Student: Which surface does the binder cover? The target is a BED-type domain-containing protein, or one domain of it: MPSTTTSKVSRWDQHGREHVVHVQKAGVQRQLTCDTCGWTRKAQFLPWLKAEEHLAQEHQATVDPSASAT

The starting antibody Fv, numbered sequentially along each chain, is: VH: EVQLVQSGAEVKKPGESLKISCQAFGYSITDDYIEWIRQMPGQGLEWIGLINPKLGIINYNENFKGQATLSADKSSSTAYLQWSSLKASDTAMYFCARLGTSDDVDPPETYWGQGTMVTVSS VL: DVVMTQTPLSLPVTPGEPASISCTSGQSLLFSDINSDLHWYLQKPGQSPKLLIYKGSNRYSGVPDRFSGSGSGTDFTLKISRVEAEDVGVYFCSQTEPPPFTFGQGTKLEIK

Backbone model:
Amino acid sequence: MPSTTTSKVSRWDQHGREHVVHVQKAGVQRQLTCDTCGWTRKAQFLPWLKAEEHLAQEHQATVDPSASAT
Amino acid sequence: EVQLVQSGAEVKKPGESLKISCQAFGYSITDDYIEWIRQMPGQGLEWIGLINPKLGIINYNENFKGQATLSADKSSSTAYLQWSSLKASDTAMYFCARLGTSDDVDPPETYWGQGTMVTVSS
Amino acid sequence: DVVMTQTPLSLPVTPGEPASISCTSGQSLLFSDINSDLHWYLQKPGQSPKLLIYKGSNRYSGVPDRFSGSGSGTDFTLKISRVEAEDVGVYFCSQTEPPPFTFGQGTKLEIK
Repeated sequence: MPSTTTSKVSRWDQHGREHVVHVQKAGVQRQLTCDTCGWTRKAQFLPWLKAEEHLAQEHQATVDPSASAT
Repeated sequence: EVQLVQSGAEVKKPGESLKISCQAFGYSITDDYIEWIRQMPGQGLEWIGLINPKLGIINYNENFKGQATLSADKSSSTAYLQWSSLKASDTAMYFCARLGTSDDVDPPETYWGQGTMVTVSS
Repeated sequence: DVVMTQTPLSLPVTPGEPASISCTSGQSLLFSDINSDLHWYLQKPGQSPKLLIYKGSNRYSGVPDRFSGSGSGTDFTLKISRVEAEDVGVYFCSQTEPPPFTFGQGTKLEIK
């Protein structure tokens, strides 16, 4: 079976709630899955960016505390 | 036939501003991201940022935040790069590009504008 | 930011001989195996960059099969099995995950 790798993109909304999109790679497939709403999509290109857009558009989740760290 | 056509070369003085257009032909600009990349003379490529014209969402390279502004006009199928308070070190060829991010198309459909040379001299 | 380091920066080649260009990332890319977010571009003199290899090893439309890409983890290679005069230009590697997208410094291939 092809190996699976998973990473995630987390953003927080204005109420401090975390929203997560999981990025899964299985062979040549890349799929996004949102924990908050169950949204899924294929994302062979730019999966990070597509995850950020979903979080911003659907959950108003734009805060990234790690972006302020050095 | 898909084409990105950029506005013509510019000669500027330090402190002036810049606005470059990038007009899409043969497709709607809302079908994909538009990226902006610059190349200083004899140097490599620097990513400035990208815009999703459909959603109006912009991602900047942090090094250019506050200087570069990206925008798009859906009705004219045109993306814009604006640059405030130019310095001599901003002398570069500026490119727009559609780098083929549709996940249903393989190979990706990539297109680059012809470039806009911007010369900033005192 | 992911730093992409190319070697060599200058590559004089006799026509018909092979060429090899290395690209090393400062950190492992998110998809760092054969289908990584690592791409190769060729910028011929006076032209815009053009896509040559995408996602590590996939040749773009119209690219001759003498071009091949390989690598994993942090180390990637572009090979040209037999250099032709039309191959002259600057080759860039590029990563597109995560932002900001970054490029190698470029390798100038020229005929000696």

Tutor: It covers a helix running from Pro47 to Gln57, the loop just before it, and strands bearing Lys25, Arg30 and Arg41. Those are target residues; the binder's are always marked heavy or light. All structures and binding effects here come from prediction, with no laboratory measurement behind them.

Student: The first step changes heavy leucine 55 to glutamine, threonine 101 to serine and aspartate 103 to serine. What happens?

Tutor: Predicted affinity is about unchanged, so the starting design remains the incumbent, the best so far. In CDR-H3, heavy Ser103 gives up salt bridges to Arg41 and Lys50, while heavy Ser101 keeps its contacts. Heavy Gln55 retains Gln57 but loses Glu53. A new backbone hydrogen bond between heavy Ser102 and Arg41 may compensate.

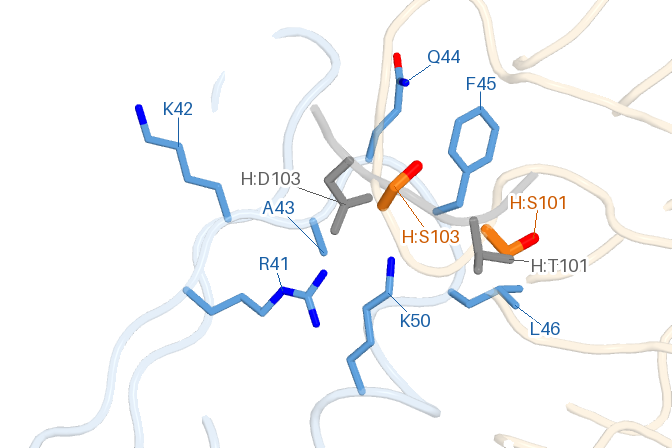
Heavy aspartate 103 to serine and threonine 101 to serine near Arg41, Gln44 and Lys50, with old side chains gray, new ones orange and target residues blue. Here and below, any dashes link polar atoms that lie close in one sampled model; the description keeps to bonds found in a majority of the models.

Student: And heavy threonine 101 to serine with light phenylalanine 31 to leucine?

Tutor: The modelled interface improves, and both edits are kept. Heavy Ser101 adds packing against Phe45. In CDR-L1, the smaller light Leu31 still meets Lys25 and Arg30 but leaves Val23 and Pro47. Neither edit can be credited alone.

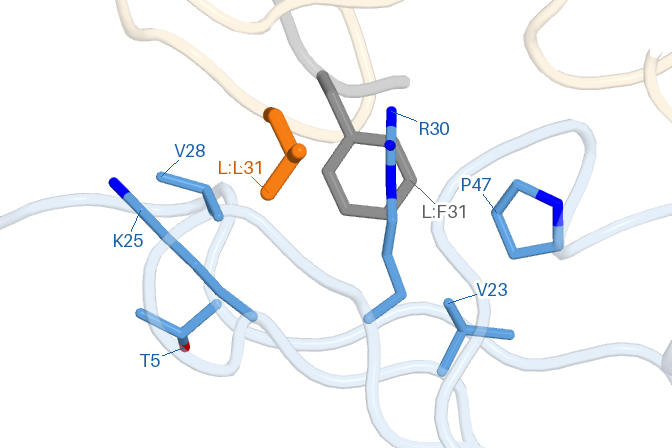
Light phenylalanine 31 to leucine near Val23, Lys25, Arg30 and Pro47.

Student: What about heavy tyrosine 33 to isoleucine, light leucine 30 to arginine and light aspartate 33 to tyrosine?

Tutor: That is a poorer predicted binder. Heavy Tyr33 spans Leu46, Leu49 and Glu53, hydrogen bonding to the last; isoleucine reaches only Leu49. Light Tyr33 trades a salt bridge with Lys25 for packing on Arg30, and the new light arginine finds no stable partner. Either lost polar contact could matter.

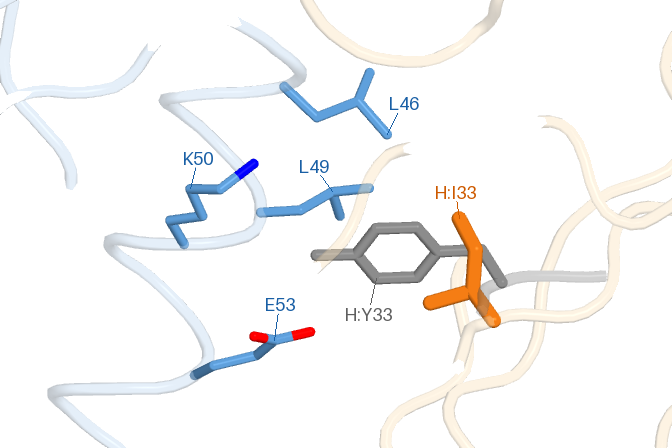
Heavy tyrosine 33 to isoleucine near Leu46, Leu49 and Glu53.

Student: Next come light leucine 29 to serine, leucine 30 to isoleucine and aspartate 37 to asparagine.

Tutor: Predicted affinity increases, and all three enter the incumbent. Light Ser29 and Ile30 make no lasting contact, and light Asn37 merely grazes the target where aspartate forms a salt bridge with Arg30. These contacts do not explain the gain, though a new salt bridge from heavy Lys54 to Glu53 may contribute.

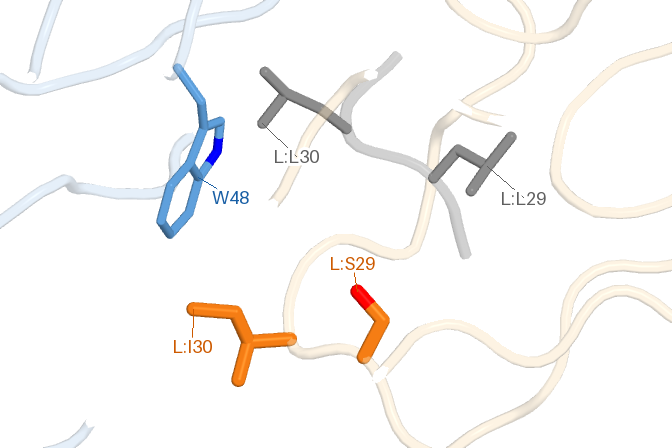
Light leucine 30 to isoleucine and leucine 29 to serine near Trp48, with the old binder overlaid on the new pose.

Student: How do heavy leucine 50 to phenylalanine and light phenylalanine 101 to isoleucine fare?

Tutor: The modelled interface deteriorates sharply. Both original residues rest against Leu49, and light Phe101 also meets Leu46. The variant cannot be placed reliably, so its contacts are unknown. This hydrophobic patch may demand a particular shape as well as nonpolar chemistry.

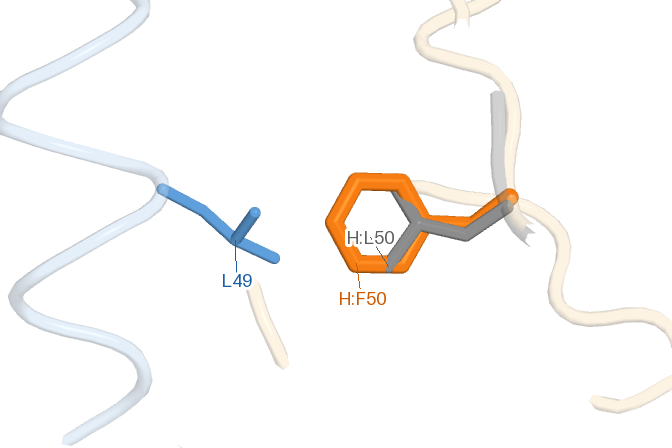
Heavy leucine 50 to phenylalanine near Leu49, with the variant overlaid on the earlier pose.

Student: And light serine 36 to asparagine with light proline 98 to lysine?

Tutor: This is a better predicted binder and becomes the incumbent. Light Ser36 hydrogen bonds to Arg30 and the Val28 backbone; asparagine instead packs against Gln44 and hydrogen bonds to it, a natural pairing of amides. Light Lys98 keeps proline's contact with Trp48. Heavy Ile57 also gains Glu53, so the benefit may be spread out.

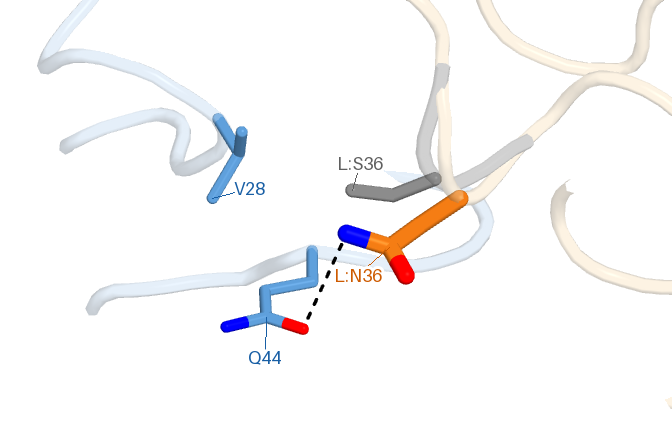
Light serine 36 to asparagine near Val28 and Gln44, with the old binder overlaid on the new pose.

Student: What follows from heavy aspartate 106 to glutamate and light glutamate 97 to leucine?

Tutor: Predicted affinity holds level, and the incumbent stays. Heavy position 106 has no stable contact either way. In CDR-L3, light Leu97 exchanges a salt bridge with Arg30 for nonpolar contact with Pro47 and Trp48, plausibly an even trade.

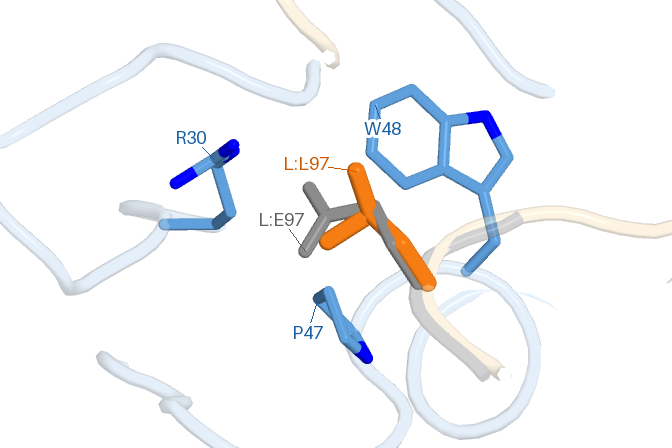
Light glutamate 97 to leucine near Arg30, Pro47 and Trp48.

Student: Then heavy glycine 100 to proline with light asparagine 37 to lysine?

Tutor: Predicted affinity decreases. In the incumbent, light Asn37 hydrogen bonds to the backbone of Gln44 and Leu46. Lysine loses those bonds and brings positive charge close to Arg30, which probably repels it. Heavy Pro100 only brushes the target, but might distort its own loop, since heavy Asp103 loses both salt bridges.

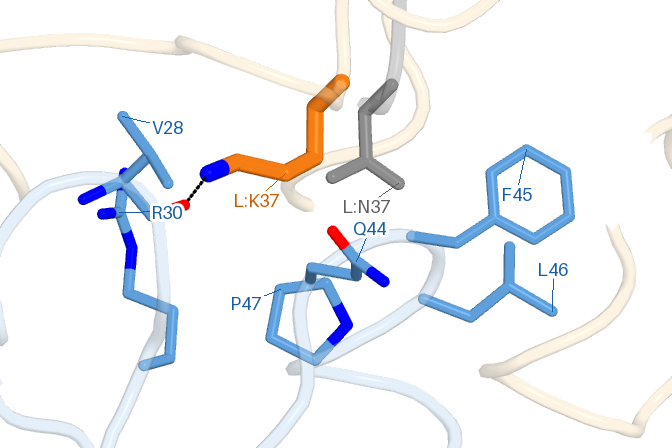
Light asparagine 37 to lysine near Arg30, Gln44 and Leu46.

Student: How about light isoleucine 34 to valine and light asparagine 36 to glutamine?

Tutor: The modelled interface deteriorates. Light position 34 only skims Arg30 in both forms. Light Gln36 abandons Gln44 and lies against Val28, suggesting that one extra methylene misplaces the amide.

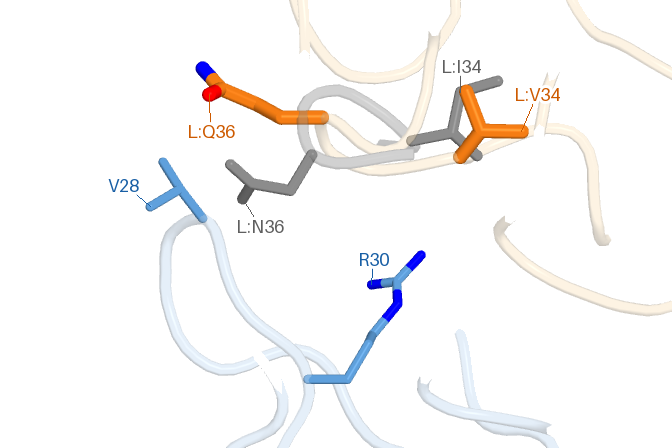
Light asparagine 36 to glutamine and isoleucine 34 to valine near Val28 and Arg30, with the old binder overlaid on the new pose.

Student: What of heavy asparagine 59 to lysine and light threonine 96 to tryptophan?

Tutor: They give a much poorer predicted binder. Heavy Lys59 turns a hydrogen bond with Glu52 into a salt bridge, but approaches the like-charged Arg11. Light Trp96 still meets Leu46, with far more bulk. The binder shifts, and heavy Ile57 loses Glu52 and Ala56. Repulsion or crowding could be responsible.

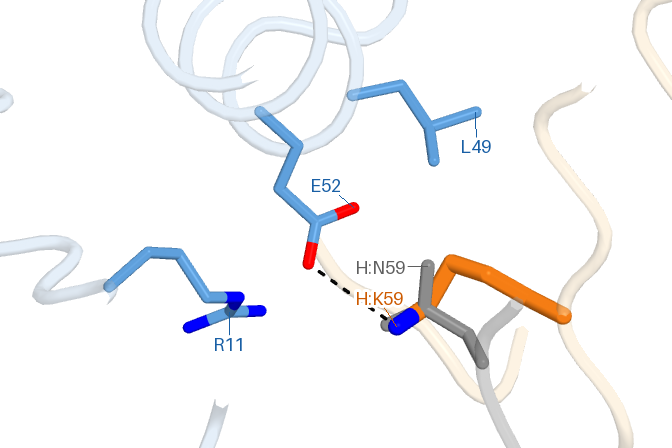
Heavy asparagine 59 to lysine near Arg11, Leu49 and Glu52.

Student: And heavy lysine 54 to glycine, paired with light glutamate 97 to leucine?

Tutor: Predicted affinity barely moves. Heavy Lys54 has no lasting contact in this incumbent, and neither does glycine. Light Leu97 again swaps Arg30 for Pro47 and Trp48, supporting the idea that either chemistry serves there.

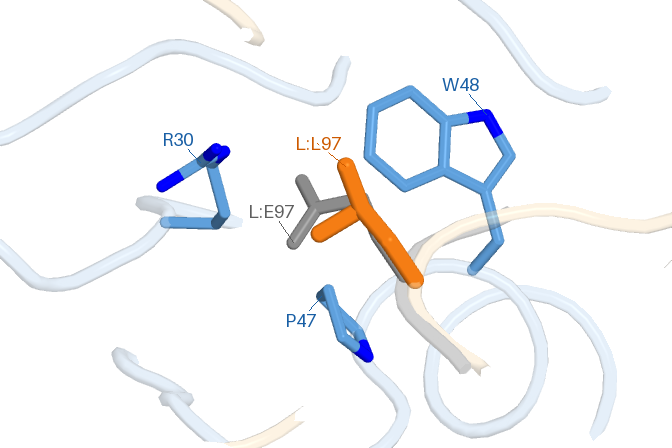
Light glutamate 97 to leucine beside Arg30, Pro47 and Trp48.

Student: Now take light isoleucine 30 to valine and light phenylalanine 101 to asparagine.

Tutor: Predicted affinity decreases steeply. Light Val30 keeps Trp48 but loses a backbone hydrogen bond with Arg30. The small, polar light Asn101 leaves Leu49 and hardly reaches Leu46, and the pose moves. Losing the aromatic ring is a likely cause, though it is not isolated.

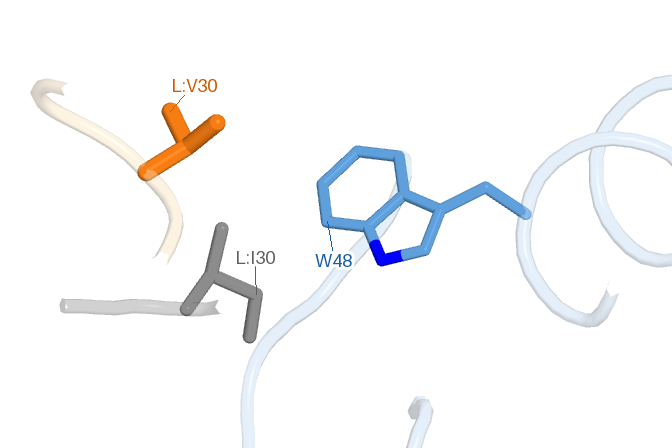
Light isoleucine 30 to valine near Trp48, with the old binder overlaid on the new pose.

Student: What do heavy glycine 100 to serine and light tyrosine 60 to phenylalanine do?

Tutor: The modelled interface is about as good as the incumbent's. Heavy Ser100 just grazes Phe45 and Leu46, much as glycine grazes Phe45, and light position 60 stays out of steady contact. Both edits appear peripheral.

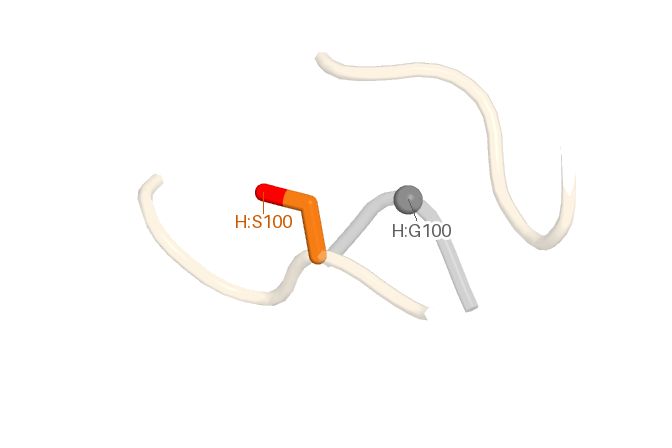
Heavy glycine 100 to serine, with no target residue close enough to be drawn.

Student: And heavy tyrosine 33 to lysine with light phenylalanine 101 to tyrosine?

Tutor: The result is a comparable predicted binder, so the incumbent stands. Heavy Lys33 keeps Leu49 but loses the hydrogen bond to Glu53, so that bond seems dispensable here. Light Tyr101 packs against Leu46 instead of Leu49; retaining a ring may be why it is tolerated.

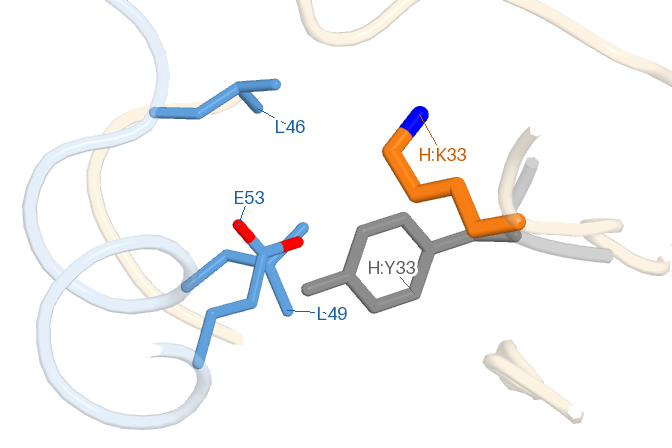
Heavy tyrosine 33 to lysine near Leu46, Leu49 and Glu53.

Student: How about heavy leucine 55 to glutamate and light lysine 55 to tyrosine?

Tutor: The modelled interface deteriorates severely. Heavy Glu55 hydrogen bonds to Gln57 but loses leucine's packing there and on Glu53, whose charge may repel it. Light Tyr55 keeps Phe45 and adds Gln44, yet the binder shifts and heavy Ile57 again loses Glu52 and Ala56.

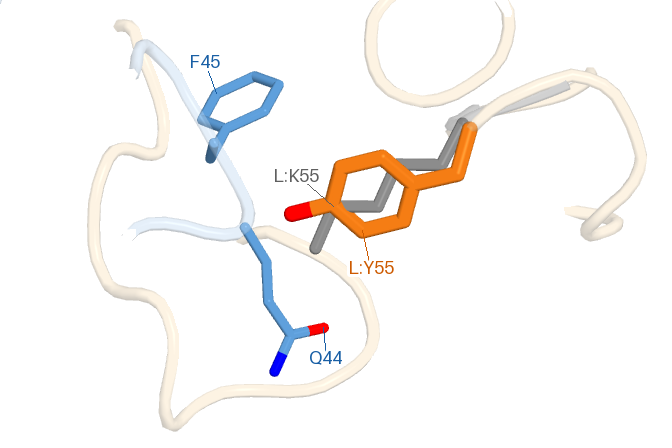
Light lysine 55 to tyrosine near Gln44 and Phe45, with the old binder overlaid on the new pose.

Student: Next are heavy aspartate 106 to glutamate, heavy proline 107 to isoleucine and light asparagine 35 to glycine.

Tutor: Predicted affinity stays much the same. None of the original residues has a stable contact. Heavy Glu106 now leans on Phe45, heavy Ile107 brushes it, and light Gly35 skims Gly27, Val28 and Arg30. These edge contacts seem to add little.

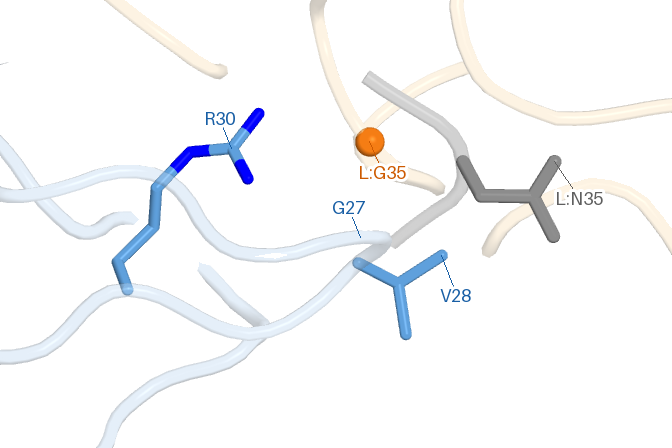
Light asparagine 35 to glycine near Gly27, Val28 and Arg30, with the old binder overlaid on the new pose.

Student: And heavy leucine 55 to isoleucine, light serine 29 to histidine and light asparagine 37 to glutamine?

Tutor: That is a far poorer predicted binder. Heavy Ile55 keeps Glu53 and Gln57, light His29 remains marginal, and light Gln37 preserves the backbone bonds while adding Pro47. Those contacts leave the drop unexplained, although heavy Ile57 once more loses Glu52 and Ala56.

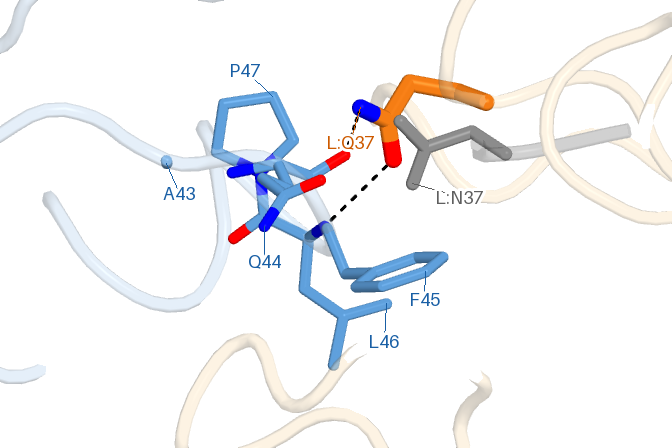
Light asparagine 37 to glutamine near Gln44, Phe45, Leu46 and Pro47.

Student: Which design is best overall?

Tutor: The incumbent from step six, a far better predicted binder than the start, with a confidently modelled interface. It carries heavy Ser101 and light Ser29, Ile30, Leu31, Asn36, Asn37 and Lys98: VH: EVQLVQSGAEVKKPGESLKISCQAFGYSITDDYIEWIRQMPGQGLEWIGLINPKLGIINYNENFKGQATLSADKSSSTAYLQWSSLKASDTAMYFCARLGSSDDVDPPETYWGQGTMVTVSS VL: DVVMTQTPLSLPVTPGEPASISCTSGQSSILSDINNNLHWYLQKPGQSPKLLIYKGSNRYSGVPDRFSGSGSGTDFTLKISRVEAEDVGVYFCSQTEKPPFTFGQGTKLEIK

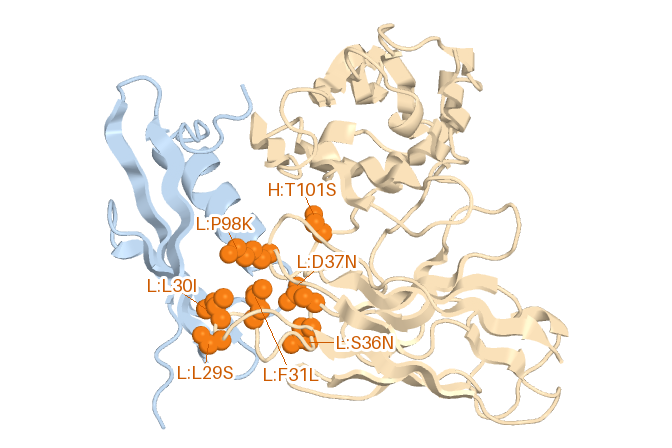
The whole final complex, with the target pale blue, the binder pale orange and side chains differing from the start as orange spheres.

Student: So what does this target want?

Tutor: The predictions favor nonpolar cover for Leu46, Leu49 and Trp48, with heavy Leu50 and an aromatic ring at light 101 over that leucine pair, and light Ile30, Lys98 and Pro99 against the tryptophan. They favor short amides at light 36 and 37, hydrogen bonding to Gln44 and the loop backbone. Along the helix, heavy Leu55 and Ile57 supply packing and heavy Asn59 bonds to Glu52. Heavy Asp103 pairs with Arg41 and Lys50, though it may be replaceable, and light 97 accepts glutamate or leucine.

Since the edits come in groups, the warnings are inferences: avoid positive charge near Arg30 or Arg11, longer amides at light 36 or 37, losing the ring at light 101, extra bulk at heavy 50 or light 96, and changes that pull heavy Ile57 away from Glu52 and Ala56.